# Shaping an antibody against MazF

A phenylalanine sits on a beta strand of MazF, a bacterial toxin that cleaves mRNA. Its ring offers a greasy surface, and the backbone beside it offers hydrogen bonds. Here an antibody Fv meets that site, and each round applies script-chosen changes to the best design so far, called the template. The structures are modeled, so every binding effect is a prediction rather than a measurement.

The MazF target: MRGSLITVAIRGDFGKPRPALVIQANQFSEHTSITVLPITSTLIAAPLLRVTIEPNSENGLLKPSQVMIDKIVTVRCDKISSIFGYIHTDEMIQIERCLAVFLGIVK

The starting Fv: VH: QVQLVQSGAEVKKPGASVKVSCKGSGYLFKYYDMHWVRQAPGQRLEWIGEIMPGLGKTKYNQKFKGRVTLTVDISASTAYMELSSLRSEDTAVYYCARISIISPNDIWGQGTLVTVSS VL: DVVMTQSPLSLPVTPGEPASISCRSSQSLLQYEDYPSLNWYLQKPGQSPQLLIYGAKYRRSGVPDRFSGSGSGTDFTLKISRVEAEDVGVYYCMQDEELPFTFGQGTKVEIK

Numbering is sequential along each chain. Antibody residues carry a VH or VL label, and the others belong to MazF.

## Round 1: VH D33T, VH I102M and VL Y32F

Per the run, this trio appears neutral for predicted binding, so the template stays. In CDR-H1, VH Thr33 keeps the aspartate's hydrogen bonds to the Ile83 backbone. In CDR-H3, VH Met102 still rests on Phe84, trades Thr7 for Pro19 and adds a backbone hydrogen bond with Leu62. In CDR-L1, VL Phe32 covers Arg18 and Pro19 as the tyrosine does, suggesting that the hydroxyl is dispensable.

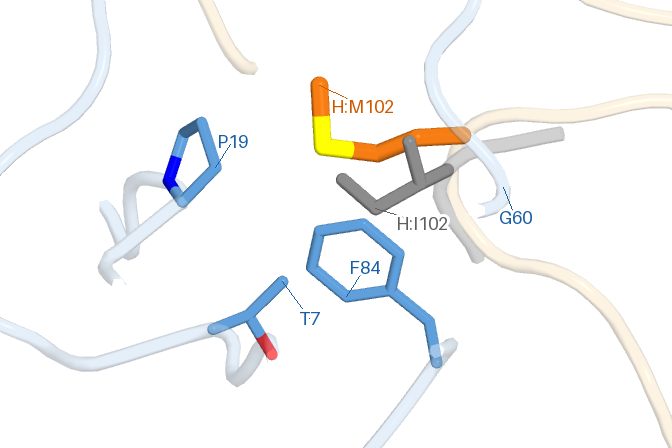
VH I102M beside Thr7, Pro19 and Phe84, with the old side chain gray, the new one orange and MazF residues blue. The close-ups each come from a single predicted structure, whose polar contacts are dashed; only those that persist from model to model count as bonds in the text.

## Round 2: VH G54I, VH K57Y and VH S103H

Here's my read on these changes: probably a large loss in predicted affinity. In the template's CDR-H2, VH Gly54 grazes Met1 and Ile83, and VH Lys57 grazes Cys77. VH Ser103 hydrogen-bonds to the Gly60 backbone. All three replacements are bulkier, so crowding is plausible, but the variant cannot be placed reliably enough to tell.

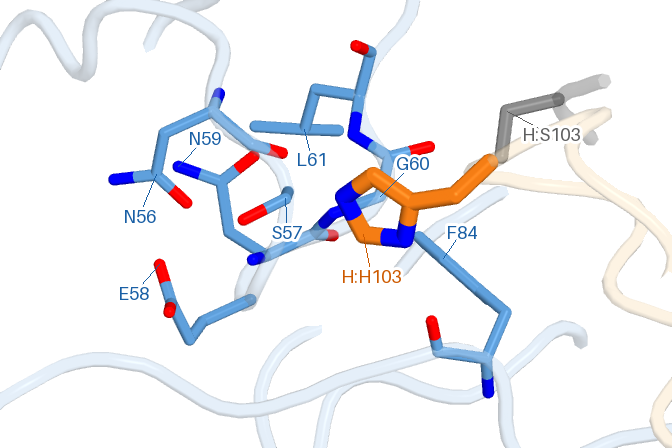
VH S103H overlaid on the template's pose, near Glu58, Gly60 and Phe84.

## Round 3: VH Y31N, VH M52L and VH S103G

What this set does, basically, is sharply reduce predicted binding. In the template, VH Tyr31 lies against Met1, Ser4 and Tyr86, while VH Met52 runs along Ser81, Ser82 and Ile83. Losing the ring, branching the flexible methionine or removing the serine's hydroxyl could each hurt. With no dependable model of the complex, the cause stays open.

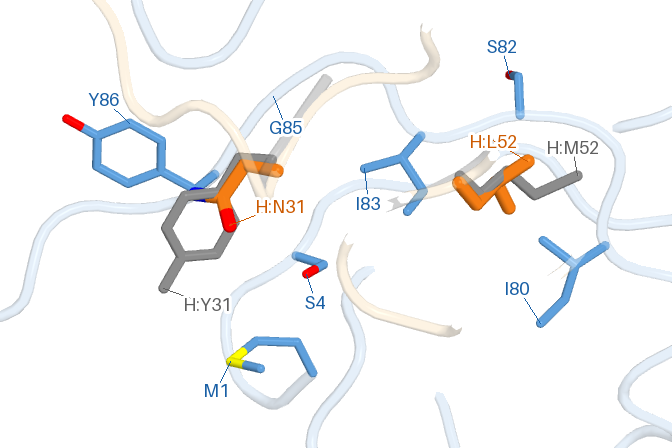
VH Y31N and VH M52L overlaid on the template's pose, near Met1, Ile83 and Tyr86.

## Round 4: VH L28A, VL Q31G and VL Y32F

These changes appear to boost predicted binding, and all three enter the template. Shortening VH Leu28 leaves only a light touch on Tyr86. VL Gly31 brushes Lys16, where the glutamine has no steady contact, and VL Phe32 stays on Arg18 and Pro19.

Nearby, the VL Leu30 backbone gains a hydrogen bond to Lys16, and VL Glu33 gains one to the Ser41 backbone, though VH Ile102 loses its packing against Thr7. Glycine may let CDR-L1 settle closer, but no change is tested alone.

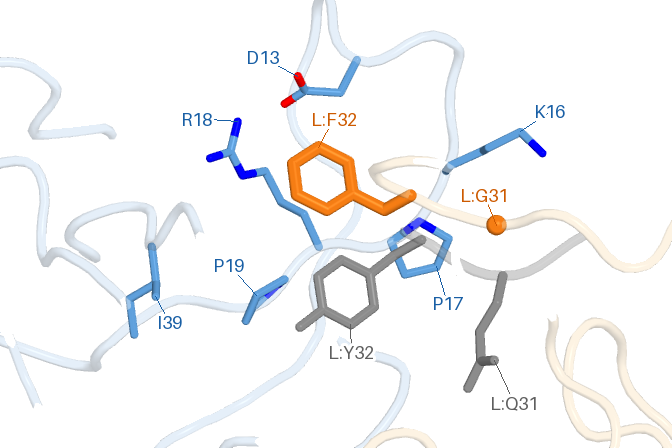
VL Y32F and VL Q31G beside Lys16, Arg18 and Pro19.

## Round 5: VH Y32T and VH P53I

My read on this pair: probably a steep drop in predicted affinity. The template's VH Tyr32 leans on Phe84 and Gly85 and hydrogen-bonds to the Glu58 backbone, a span that threonine is likely too short to cover. VH Pro53 has no lasting contact but may shape CDR-H2. The variant's placement is too uncertain to check either idea.

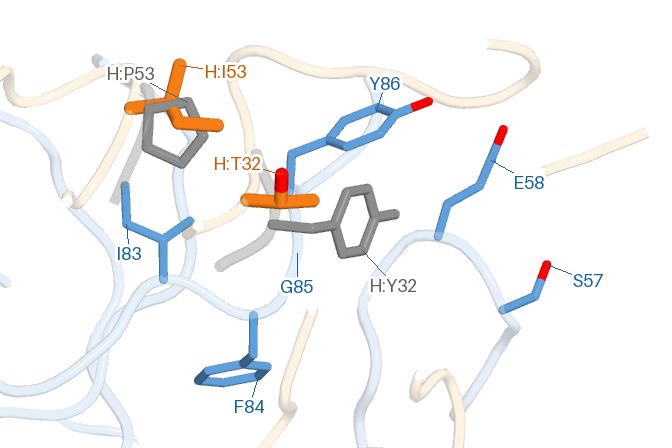
VH Y32T and VH P53I with Glu58, Phe84 and Gly85.

## Round 6: VL L99K

What VL L99K does, basically, is boost predicted binding, so it carries forward. The leucine in CDR-L3 has no steady partner, whereas lysine hydrogen-bonds to the Ser81 backbone. A long side chain ending in a donor seems well suited to reaching that carbonyl. VH Met52 also picks up Ile80, and the hydrogen bond to the Ile80 backbone passes from VH Lys59 to VH Lys57.

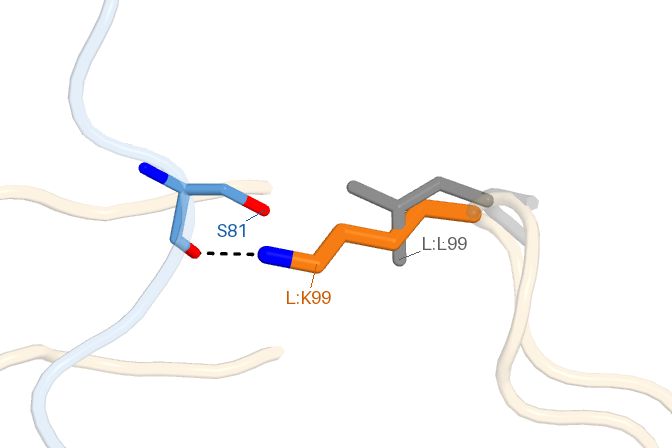
VL L99K beside Ser81.

## Round 7: VH G54A and VH L55V

Per the run, this pair appears to compromise predicted binding severely. In the template, VH Leu55 nestles against Ile80 and Ile83. Valine may fall short of them, and alanine may strain a turn that favors glycine. Both are inferences, since the variant has no trustworthy pose.

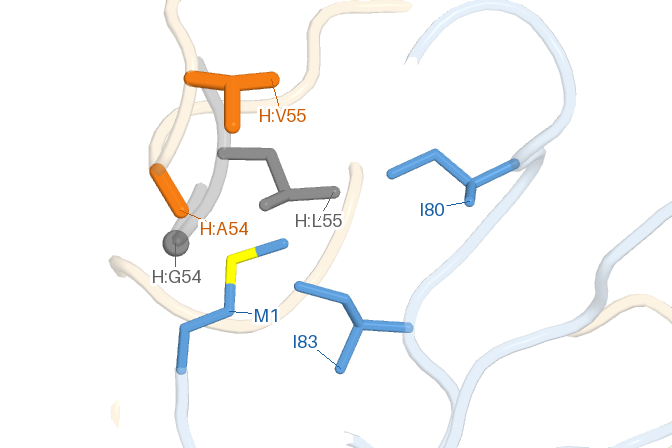
VH L55V and VH G54A near Met1, Ile80 and Ile83.

## Round 8: VH G54N, VL F32S and VL E33R

I read this set as a probable large loss in computed affinity. Serine removes the ring that covers Arg18 and Pro19. Arginine reverses the charge of VL Glu33, which hydrogen-bonds to Thr40 and Ser41 in the template. VH Gly54 also gains a side chain again. No convincing complex emerges, and any of the three could be responsible.

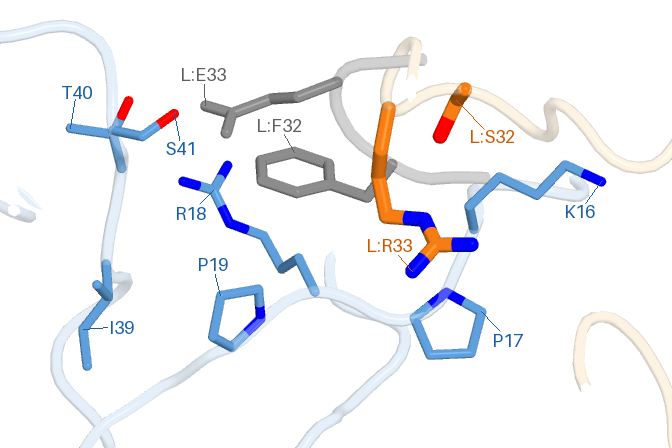
VL F32S and VL E33R overlaid on the template's pose, near Arg18, Pro19, Thr40 and Ser41.

## Round 9: VH D33T and VH L55F

Basically, this pair strengthens predicted binding, and both changes join the template. VH Phe55 keeps the leucine's contacts with Ile80 and Ile83 and extends to Ile6 and Ile34. VH Thr33 gives up packing against Ser82 and Ile83 but retains the hydrogen bonds to the Ile83 backbone. VL Lys99 adds a bond to the Ser81 side chain.

A larger ring filling a hydrophobic patch is the tempting explanation, although the threonine's share cannot be separated out.

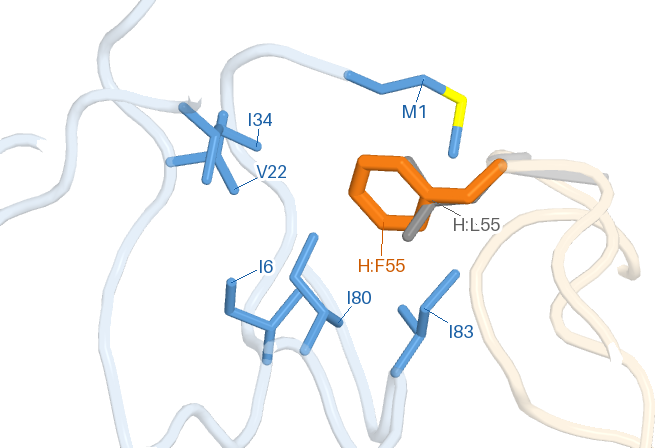
VH L55F among Ile6, Ile34, Ile80 and Ile83.

## Round 10: VH I102M, VH D106G and VL Y58K

In the models, these changes appear to boost binding, and the template takes all three. VH Met102 sits on Phe84, as the isoleucine does, and VH position 106 has no steady contact before or after. In CDR-L2, VL Lys58 gives up the tyrosine's contact with Leu62. VH Ser103 also loses its hydrogen bond to Gly60. The contacts do not explain this gain.

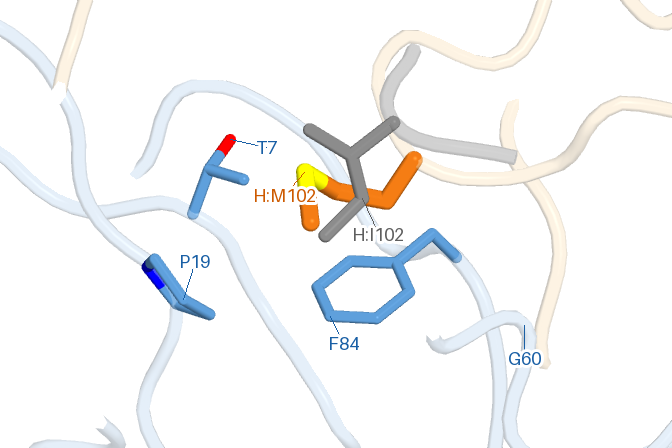
VH I102M with Thr7, Pro19, Gly60 and Phe84.

## Round 11: VH Y31G and VH M102K

Here's my read on these two: probably a major loss in predicted affinity. VH Gly31 only skims the strand, losing the tyrosine's contacts with Met1, Ser4 and Tyr86 and its backbone hydrogen bond with Gly85. VH Lys102 leaves Phe84 and just brushes Gly60 and Leu62. VH Phe55 loses Ile6, though VH Ile101 settles against Ser82. Stripping hydrophobic cover from this strand probably explains the drop.

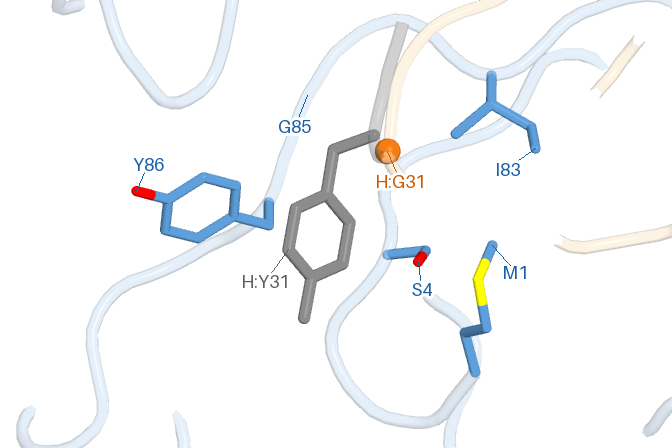
VH Y31G near Met1, Ser4, Gly85 and Tyr86.

## Round 12: VL K57S and VL R60Y

What this pair does, basically, is leave predicted binding as it is, so neither change is kept. Both CDR-L2 positions lack steady contact with MazF before and after. VH Ser103 regains its Gly60 hydrogen bond and meets Phe84, with no evident benefit.

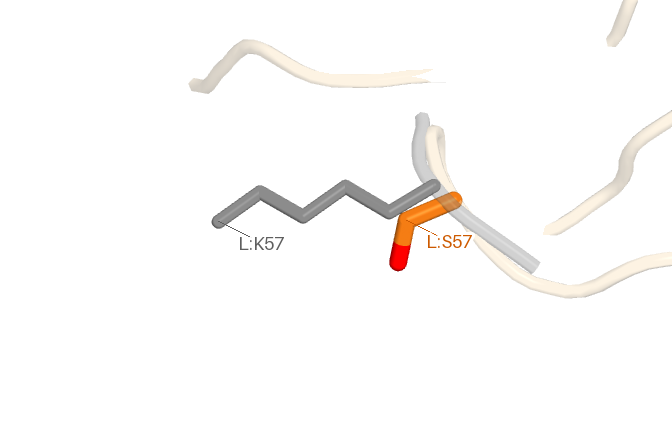
VL K57S, with no MazF residue close enough to draw.

## Round 13: VH Y31T, VH M52V and VH I101N

Per the run, this trio appears to weaken predicted binding greatly. Short, branched side chains replace the VH Tyr31 ring and the methionine lying along Ile80 to Ile83. Asparagine puts a polar group where VH Ile101 lightly touches Thr7, Ser81 and Ser82. Lost packing is a reasonable guess, but the modeled complex is too uncertain to confirm it.

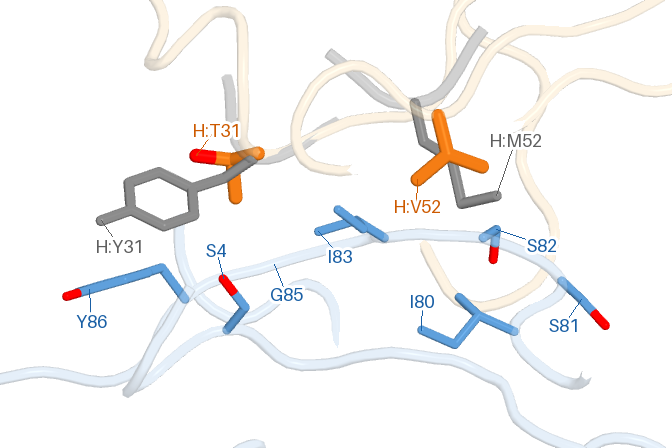
VH Y31T and VH M52V with Ser4, Ile80, Ile83 and Tyr86.

## Round 14: VH K57L, VH I101V and VL L30V

My read here: probably no real difference in predicted affinity, and the template stands. VH Leu57 rests on Ile80, replacing the lysine's Asp78 contact and its hydrogen bond to the Ile80 backbone, while VH Met52 lets go of Ile80. VH Val101 stays peripheral. VL Val30 keeps the bond to Lys16, as expected for one made through the antibody's backbone.

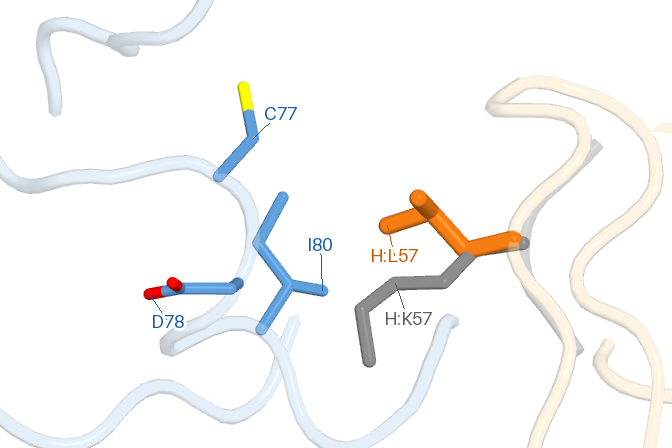
VH K57L beside Cys77, Asp78 and Ile80.

## Round 15: VH I101V and VL S37E

Basically, these changes leave predicted binding about level, and neither carries forward. VH Val101 grazes Thr7 and Ser82, much like the isoleucine. VL position 37 finds no steady partner as serine or glutamate, so little seems to be at stake in either swap.

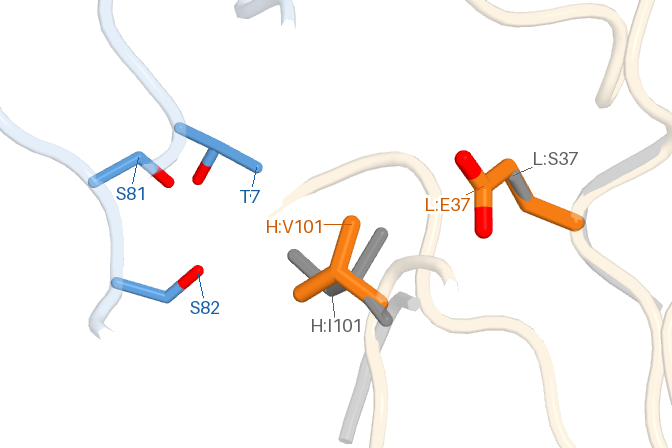
VH I101V and VL S37E with Thr7, Ser81 and Ser82.

## The resulting design

The best design overall is the template from round 10, predicted to bind far better than the start, with a confidently modeled interface. It carries VH L28A, D33T, L55F, I102M and D106G, plus VL Q31G, Y32F, Y58K and L99K.

Its sequence: VH: QVQLVQSGAEVKKPGASVKVSCKGSGYAFKYYTMHWVRQAPGQRLEWIGEIMPGFGKTKYNQKFKGRVTLTVDISASTAYMELSSLRSEDTAVYYCARISIMSPNGIWGQGTLVTVSS VL: DVVMTQSPLSLPVTPGEPASISCRSSQSLLGFEDYPSLNWYLQKPGQSPQLLIYGAKKRRSGVPDRFSGSGSGTDFTLKISRVEAEDVGVYYCMQDEEKPFTFGQGTKVEIK

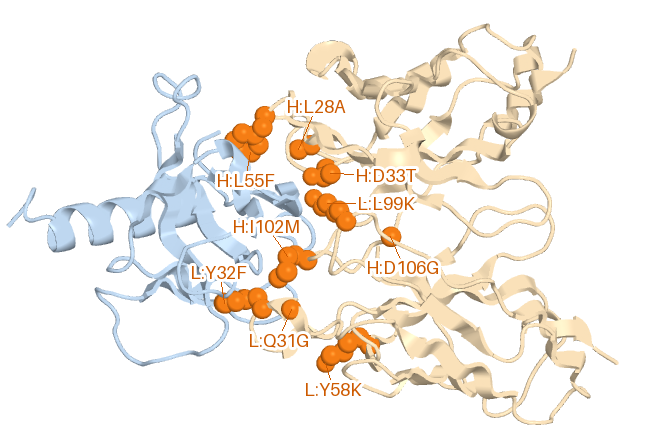
The whole final complex, with MazF pale blue, the Fv pale orange and side chains that differ from the start as orange spheres.

## What MazF wants from a binder

The predictions favor a binder that grips the stretch from Ile80 to Tyr86 with backbone hydrogen bonds and surrounds them with large side chains. VH Tyr31 and VH Thr33 pair with the Gly85 and Ile83 backbones. Aromatic rings suit VH positions 31, 32 and 55, with the last reaching into the isoleucine cluster. Flexible hydrophobic side chains suit VH 52 along the strand and VH 102 on Phe84.

Around that core, the models favor a long hydrogen-bond donor at VL 99 for Ser81, the only gain traced to a single change. They also retain a ring at VL 32 over Arg18 and Pro19, and a glutamate at VL 33 for Thr40 and Ser41.

The predictions argue against shrinking those aromatic residues, replacing VH Gly54, branching VH 52, or putting a positive charge at VH 102 or VL 33. Each warning comes from combined changes, so individual blame remains uncertain.